# Substitutions in a minibinder against a YopX domain protein

The starting design is a helical minibinder of 93 residues, set against a YopX protein domain-containing protein from Alphaproteobacteria. All structures and binding outcomes here are computed, not measured.

Target sequence: MNLIYPINFVGHDEWMESGYEPKLAHGDVITRDGEVLGNWRVVDYDHEDEYSSGQFEFLLDGESVVKFAEGFAMLDVRTSRGLALSNLTRTIREWHENE

Starting binder: SILTPEEVKEKAKEALKEIKKEAKNPSELLKMFGKFALKLLLDQLKAGASTEELKKAHEPLAEVILAEDPDAKYLMAGVKAEMEARDARFRAQ

Predicted complex (target, then binder):
């Protein structure tokens, strides 16, 4: 698989389009060439409150230790979630390109 | 008044030029651009833009920032989602 973007969060679009359903707030993190680097998930948010703050976490495959995290805030929450995920994208990409 | 997609693209290029002069790092650049983009779209909504016109205005905004920084993909998805939520609320009035 050859994607346009260097780092892709599988399931993000489905999560966003569902109205951010908690049970969809996870997936694989893959490179442009389809290599699975690990997985993402959302924690520290009240899934009953669509305006809740929270955190994205990235974990390497098979590990329970969070490698990277980016928080999002309540105001303009969808833009804040987008910004946080873009920041996490950059962190993962820079790490991957320098390993 | 309602901006055409071409007018939105030119405004986005000019805003990005100014933002690049002020932003301290890529994260701040994306934050500043996201705020600009959302404001532009909400101004279009207030000016009477249809849902389709808002979608067409979002496209050049995303094009401009993604050419600068491909890591902006999720920022622009978030901006679109916020605009759609605001559009839906406006229609429910």
């Amino acid at each position: 698989m050859n994607l346009i973007y260097p780092i892709n969060f599988v399931g993000h679009d489905e999560w966003m389009e569902s109205g951010y359903e908690p049970k969809l707030a996870h997936g694989d993190v893959i490179t442009r060439d389809g290599e699975v680097l690990g997985n993402w998930r959302v924690v520290d948010y009240d899934h009953e409150d669509e305006y809740s703050s929270g955190q994205f976490e990235f974990l390497l495959d098979g590990e329970s230790v969070v490698k990277f995290a980016e928080g999002f805030a309540m105001l303009d929450v969808r833009t804040s979630r987008g910004l946080a995920l873009s920041n996490l994208t950059r962190t993962i990409r820079e790490w991957h390109e320098n390993e | 008044s309602i901006l055409t997609p071409e007018e939105v693209k030119e405004k986005a290029k000019e805003a990005l030029k100014e933002i690049k002069k002020e932003a301290k790092n890529p994260s701040e650049l994306l934050k500043m651009f996201g705020k600009f983009a959302l404001k532009l779209l909400l101004d279009q909504l207030k000016a009477g833009a249809s849902t389709e016109e808002l979608k067409k205005a979002h496209e050049p905004l995303a094009e401009v920032i993604l050419a600068e920084d491909p890591d902006a993909k999720y920022l622009m998805a978030g901006v679109k989602a916020e605009m759609e939520a605001r559009d839906a609320r406006f229609r429910a009035q």

The binder lies mainly along the target helix that includes R78 through R93. Binder helix 4 runs beside it, placing Y74 against target F9, H12, G82 and L85, and L75 against target L83. Helix 2 adds contacts through P26, S27, K31 and L38, while loop residue D71 forms a salt bridge with target R93.

Each candidate is built on the incumbent, the best design so far. Target residues are labelled as such, and all others belong to the binder.

## L66V and D71Y

L66, in helix 3, grazes target Y5. D71 rests against target T89, R90 and R93. The L66V/D71Y candidate is predicted to be a worse binder than the incumbent.

Y71 keeps the packing but cannot form the salt bridge, V66 loses contact, and Y74 separates from target F9. Losing the charge pair may contribute, though neither substitution is isolated.

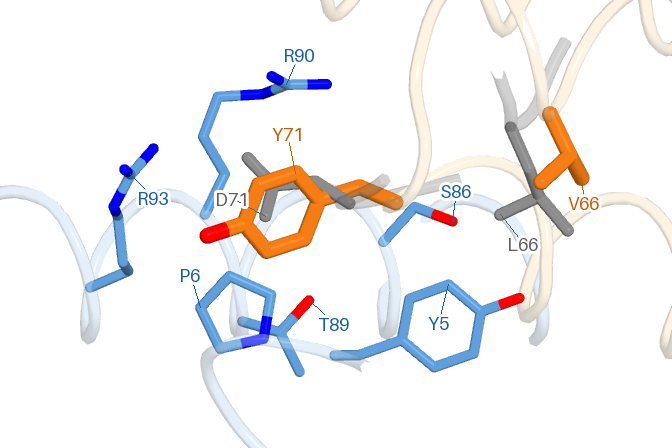
D71Y and L66V near target Y5, S86, T89, R90 and R93, with old side chains gray, new ones orange and target residues blue. Dashes in these pictures mark polar contacts in a single prediction; some don't hold up in repeat predictions, and the text doesn't count them.

## D71F, Y74E, L75F and E82D

D71 pairs with target R93, Y74 hydrogen-bonds to the backbone of target F9, L75 meets target L83, and E82 in helix 4 pairs with target R78. Consider the four substitutions together: predicted affinity falls far below the incumbent's.

No reliable bound arrangement emerges. Replacing a well-packed aromatic ring with a carboxylate at position 74 is one plausible cause among several.

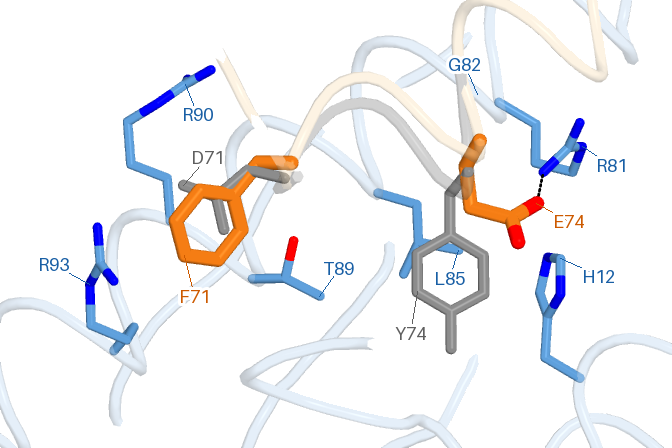
Y74E and D71F with target H12, G82, L85, R90 and R93.

## A81L

A81, in helix 4, sits against target M16 and R78. With A81L in place, the binder is predicted to underperform the incumbent by a wide margin.

Its placement becomes uncertain, so no contacts explain the loss. Leucine's branched shape may fit poorly here, which need not apply to every larger residue.

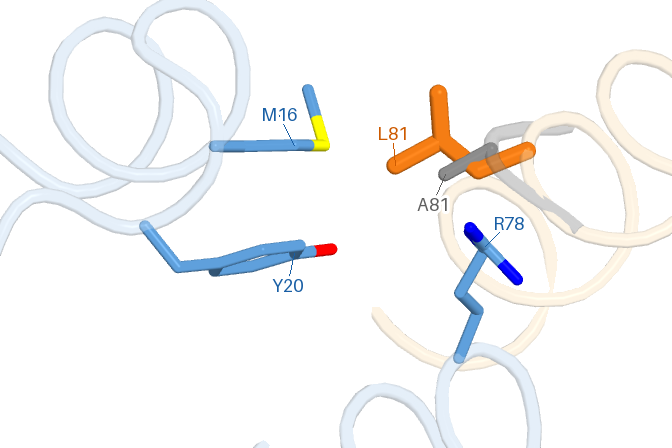
A81L with target M16, Y20 and R78.

## S27N, E53K, L75F and A81F

S27 hydrogen-bonds to target N87 and R90, while E53 in helix 3 has no stable contact. L75 touches target L83, and A81 touches target M16 and R78. This candidate is predicted to be about as good a binder as the incumbent, which stays.

N27 loses both hydrogen bonds, but the phenylalanines preserve their predecessors' contacts, and F75 adds packing against target G82. Gains and losses may cancel. Since F81 is accommodated in this combination, size alone cannot explain A81L.

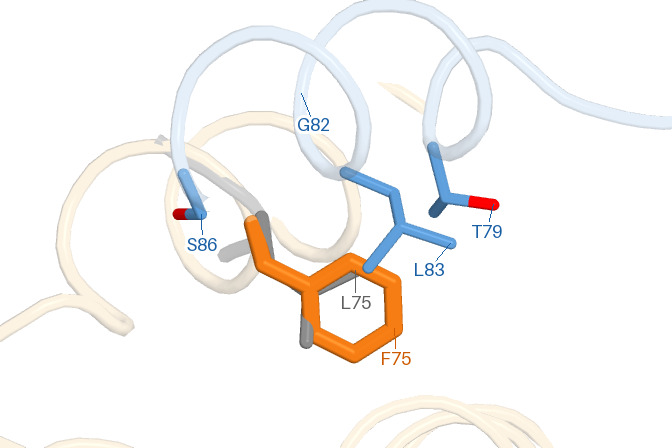
L75F with target T79, G82, L83 and S86.

## V79S

V79, in helix 4, only brushes target T79. Consider serine here: relative to the incumbent, predicted affinity rises greatly, and V79S is carried forward.

S79 lies against target M16 and E17. The backbones of A77 and K80 gain hydrogen bonds to target R81 and E17, respectively, while those of D71 and Y74 release target S86. The small polar side chain may let the helix settle differently.

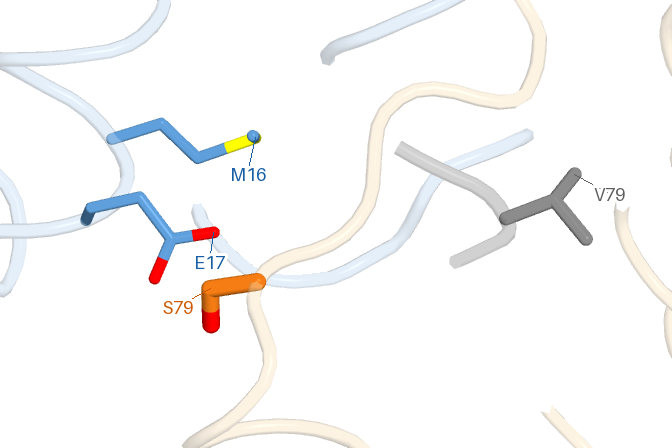
V79S with target M16 and E17, the old binder overlaid on the new pose.

## Y74T

Y74 now nestles among target F9, H12 and L85 and hydrogen-bonds to the backbone of target F9. With Y74T in place, the binder falls far short of the incumbent in predicted affinity.

No dependable complex results. Threonine retains a hydroxyl but lacks tyrosine's reach and broad ring, suggesting that this site needs one or both.

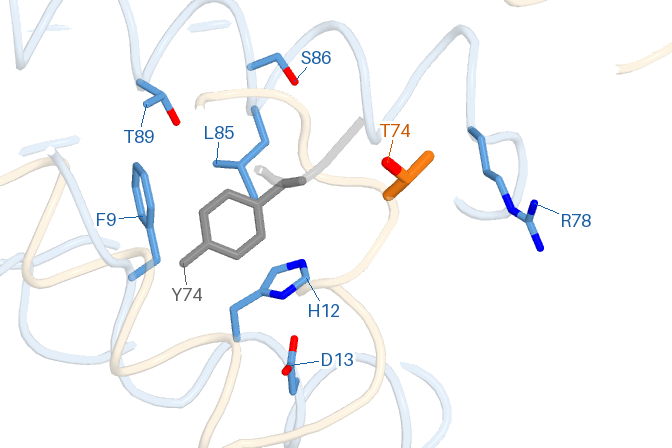
Y74T overlaid on the earlier pose, with target F9, H12, L85 and S86.

## L41Y and K73S

L41, in helix 2, grazes target R78. K73, in helix 4, touches target Y5 and hydrogen-bonds to target N8. The L41Y/K73S candidate is predicted to be a better binder than the incumbent and replaces it.

Y41 still only grazes target R78, and S73 keeps the packing without the hydrogen bond. Y74 gains contact with target Y5 and a backbone hydrogen bond to target R81, while E82 reaches target Y20. Some other contacts lapse. The benefit may be indirect and cannot be assigned to either substitution.

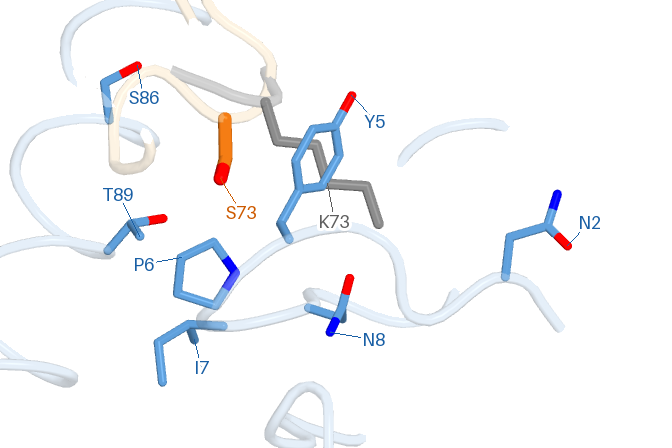
K73S with target Y5, P6, I7 and N8.

## K31F, D71Y, L75N and G78F

K31 and L75 both touch target L83, D71 now pairs with target R90 and R93, and G78 in helix 4 skims target M16. Consider these four substitutions: computed affinity is far lower than the incumbent's.

The binder has no well-defined placement. Removing the acid beside two arginines and putting polar asparagine against a leucine could both be costly.

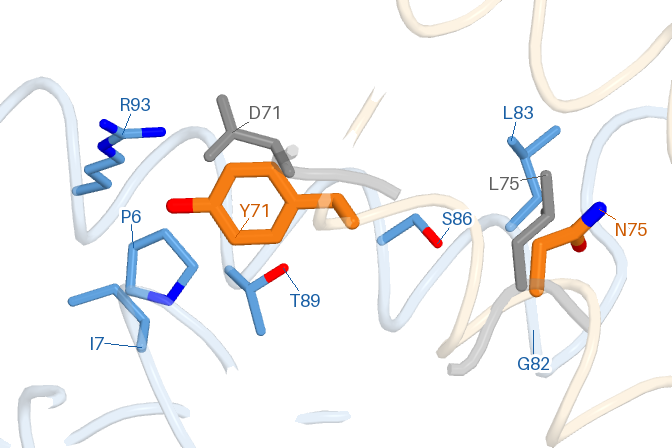
D71Y and L75N with target G82, L83, S86, T89 and R93.

## S79V

S79 rests against target E17, and this substitution restores the starting residue. With S79V in place, the binder is predicted to underperform the incumbent severely.

V79 makes only glancing contact with target T79. Backbone hydrogen bonds to target G82 and S86 return, while bonds to target R81 and Y20 disappear. In this background, serine appears to support the more favorable seating.

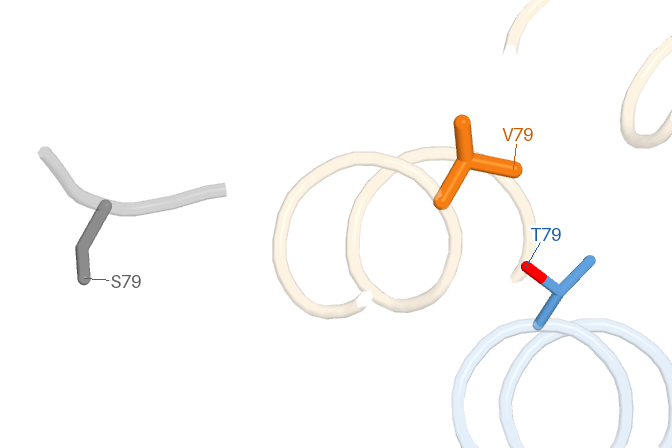
S79V with target T79, the old binder overlaid on the new pose.

## K31E and S79V

K31 lies against target L83, and S79 against target E17. The K31E/S79V candidate is expected to be a far worse binder than the incumbent.

E31 still touches target L83, and the other contact changes repeat those of S79V alone. Valine could therefore account for the loss, leaving the effect of the charge reversal unresolved.

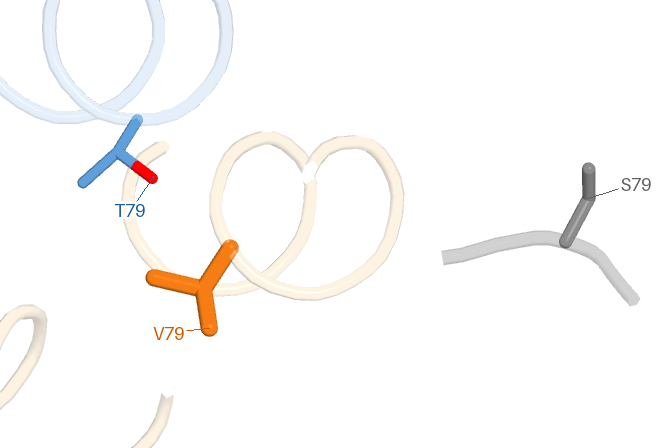
S79V beside target T79, with the old binder superimposed on the new pose.

## K31R, A72G, M83I and R86V

K31 touches target L83. In helix 4, A72 brushes target S86, M83 contacts target R78, and R86 meets target V77 and hydrogen-bonds to the backbone of target M74. Consider changing all four: modelled affinity drops far below the incumbent's.

There is no trustworthy arrangement to inspect. Glycine and the beta-branched isoleucine and valine favor helices less than the residues they replace, so helix 4 may be destabilized.

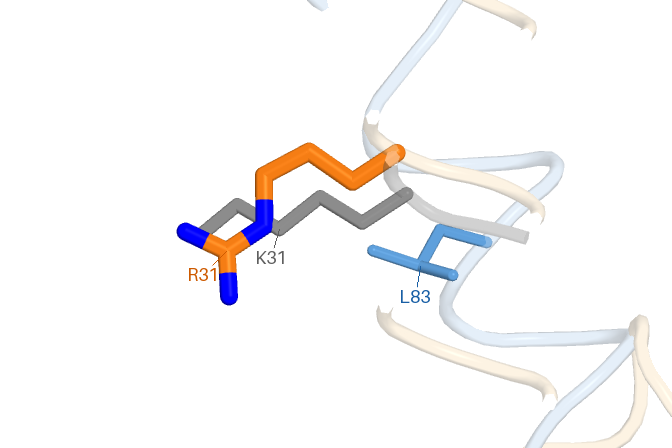
K31R overlaid on the earlier pose, with target L83.

## K46P

K46, in helix 2, has no lasting contact with the target. With K46P in place, the binder trails the incumbent badly in predicted affinity.

P46 makes no stable contact either, yet P26 leaves target R90, and hydrogen bonds to target R81 and Y20 vanish. Proline lacks the backbone NH used in helical hydrogen bonding, so it may distort the scaffold that positions these residues.

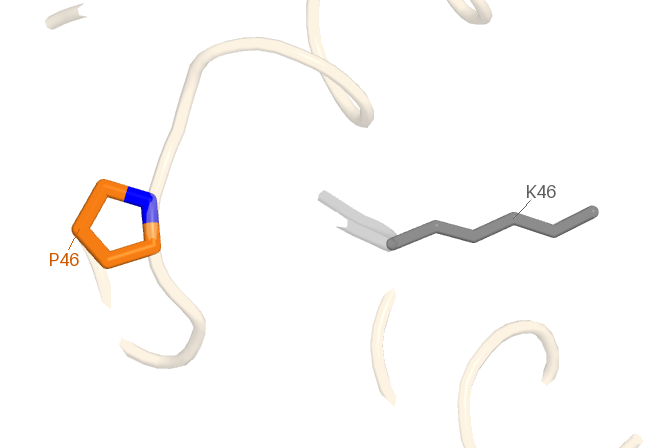
K46P, with the old binder overlaid on the new pose and no target residue close enough to draw.

## L66Y and L75P

L66 now leans on target Y5, and L75 on target L83. The L66Y/L75P candidate is predicted to bind far more weakly than the incumbent.

No convincing complex forms. Proline could disturb helix 4 directly beside Y74, although a contribution from Y66 cannot be excluded.

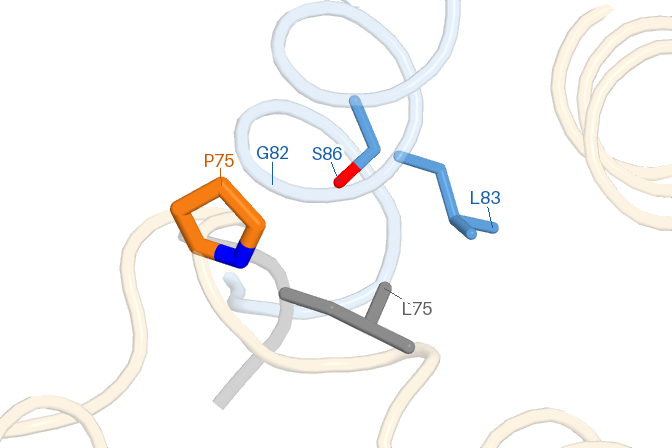
L75P with target G82, L83 and S86.

## S27I and Y74M

S27 hydrogen-bonds to target N87, while Y74 contacts target Y5, F9, H12 and L85. Consider S27I with Y74M: relative to the incumbent, predicted affinity is sharply lowered.

The binding geometry is unresolved. Both substitutions remove a hydroxyl, and flexible methionine probably makes a poor replacement for a flat ring.

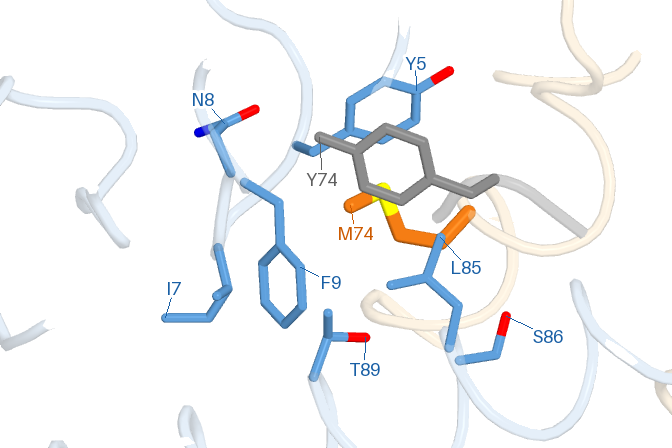
Y74M with target Y5, F9, L85 and S86.

## D69P and Y74R

Loop residue D69 forms a salt bridge with target R90, and Y74 sits against target F9 and L85. With D69P and Y74R in place, the binder is expected to underperform the incumbent greatly.

It cannot be placed with confidence. Proline removes a charge partner and constrains the loop, while arginine brings charge to a largely hydrophobic site. Either could be responsible.

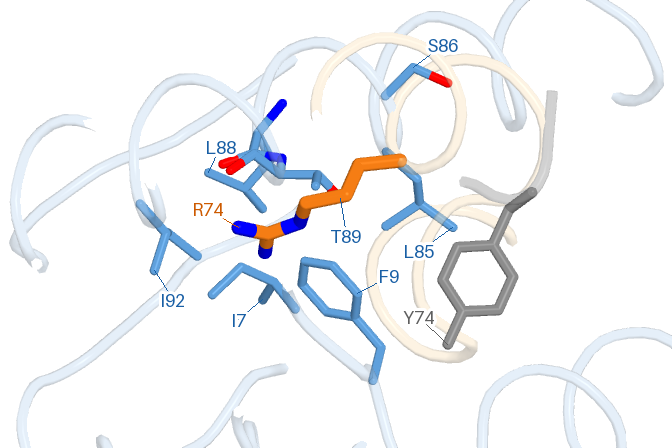
Y74R overlaid on the earlier pose, with target I7, F9, L85 and L88.

## L38S, Y41D, L75H and M83D

L38 and Y41 lightly touch target R78, M83 engages it more closely, and L75 meets target L83. This candidate is computed to be a far worse binder than the incumbent.

The binder shifts. D41 gains a salt bridge with target R78 and H75 a hydrogen bond to target S86, but D83 disengages, and neither K31 nor H75 packs against target L83. The new polar contacts apparently fail to repay the lost hydrophobic packing.

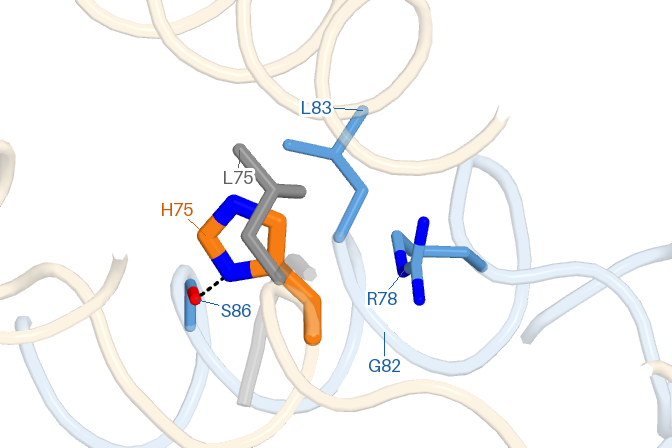
L75H with target R78, G82, L83 and S86.

## D71L, L75F, E82L and R86L

D71 pairs with target R90 and R93, and L75 touches target L83. E82 hydrogen-bonds to target Y20, and R86 to the backbone of target M74. Consider this set of substitutions: predicted affinity ends up far below the incumbent's.

No clear binding mode appears. F75 is tolerated in an earlier combination, so suspicion falls more on the three leucines, whose side chains cannot form salt bridges or hydrogen bonds.

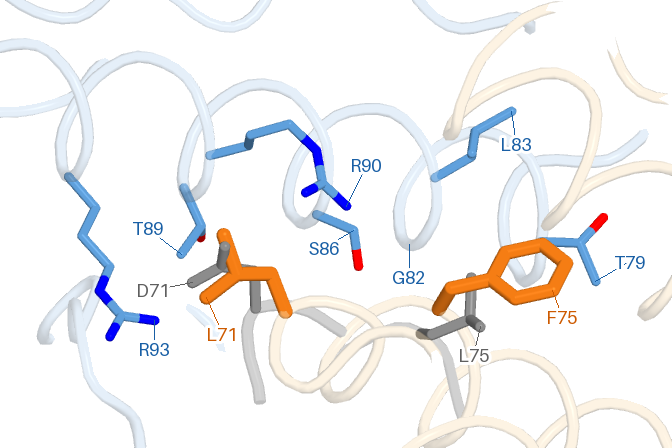
D71L and L75F with target G82, L83, S86, R90 and R93.

## S27D and D87N

S27 hydrogen-bonds to target N87, and D87 in helix 4 pairs with target R78. With S27D and D87N in place, the binder lags far behind the incumbent in modelled affinity.

D27 trades its hydrogen bond for a salt bridge with target R90, which P26 no longer touches. Binder N87 has no stable contact. One new charge pair seems insufficient to replace what is lost.

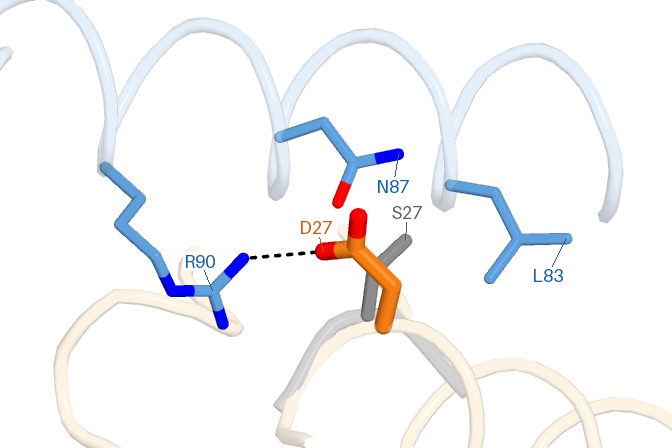
S27D with target L83, N87 and R90.

## S79V, K80L, A85E and F90K

All four positions lie in helix 4. S79 touches target E17, while K80, A85 and F90 have no persistent target contacts. This candidate is predicted to be a better binder than the incumbent and takes its place.

The binder shifts, bringing V79 against target T79, and E85 forms a salt bridge with target R78. L80 and K90 remain without stable contacts. The backbones of D71 and Y74 regain target S86, while Y74 releases target H12 and R81. The new charge pair may stabilize a seating that suits valine, though no candidate tests A85E alone.

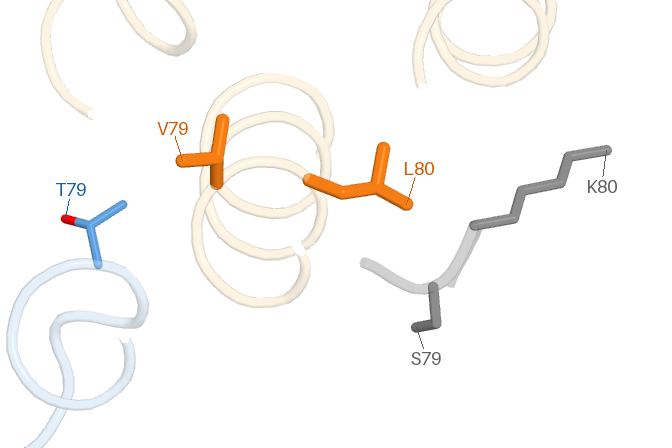
S79V and K80L with target T79, the old binder overlaid on the new pose.

## The best design

This last incumbent is the best overall and is predicted to bind far better than the starting design. It carries L41Y, K73S, K80L, A85E and F90K, with position 79 back at valine, and its modelled interface is confidently placed.

Final binder: SILTPEEVKEKAKEALKEIKKEAKNPSELLKMFGKFALKLYLDQLKAGASTEELKKAHEPLAEVILAEDPDASYLMAGVLAEMEERDARKRAQ

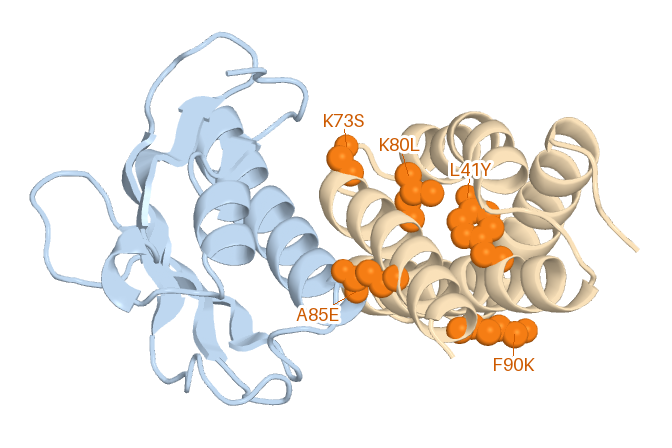
The final complex, with the target pale blue, the binder pale orange and side chains that differ from the start as orange spheres.

## What this target wants from a binder

The predictions favor tyrosine at binder position 74, packed among target Y5, F9, G82 and L85 and hydrogen-bonded to the backbone of target F9. Beside it, they favor a hydrophobic residue at 75 against target L83, with backbone hydrogen bonds to target G82 and S86.

Around this center, acidic side chains suit the target's arginines: D69 pairs with target R90, D71 with target R93, and E85 with target R78. P26, the small polar S27 and K31 hold helix 2 against the target, and E82 hydrogen-bonds to target T79. Support for these positions comes from contacts and combined substitutions, so their individual importance is less certain.

Position 79 depends on context. Serine is strongly favored when it is the only difference, yet valine serves alongside L80, E85 and K90.

The predictions argue against replacing Y74, placing leucine at 81 or introducing proline into the helices, even away from the interface. They also disfavor combinations that strip away salt bridges or exchange hydrophobic packing for polar side chains.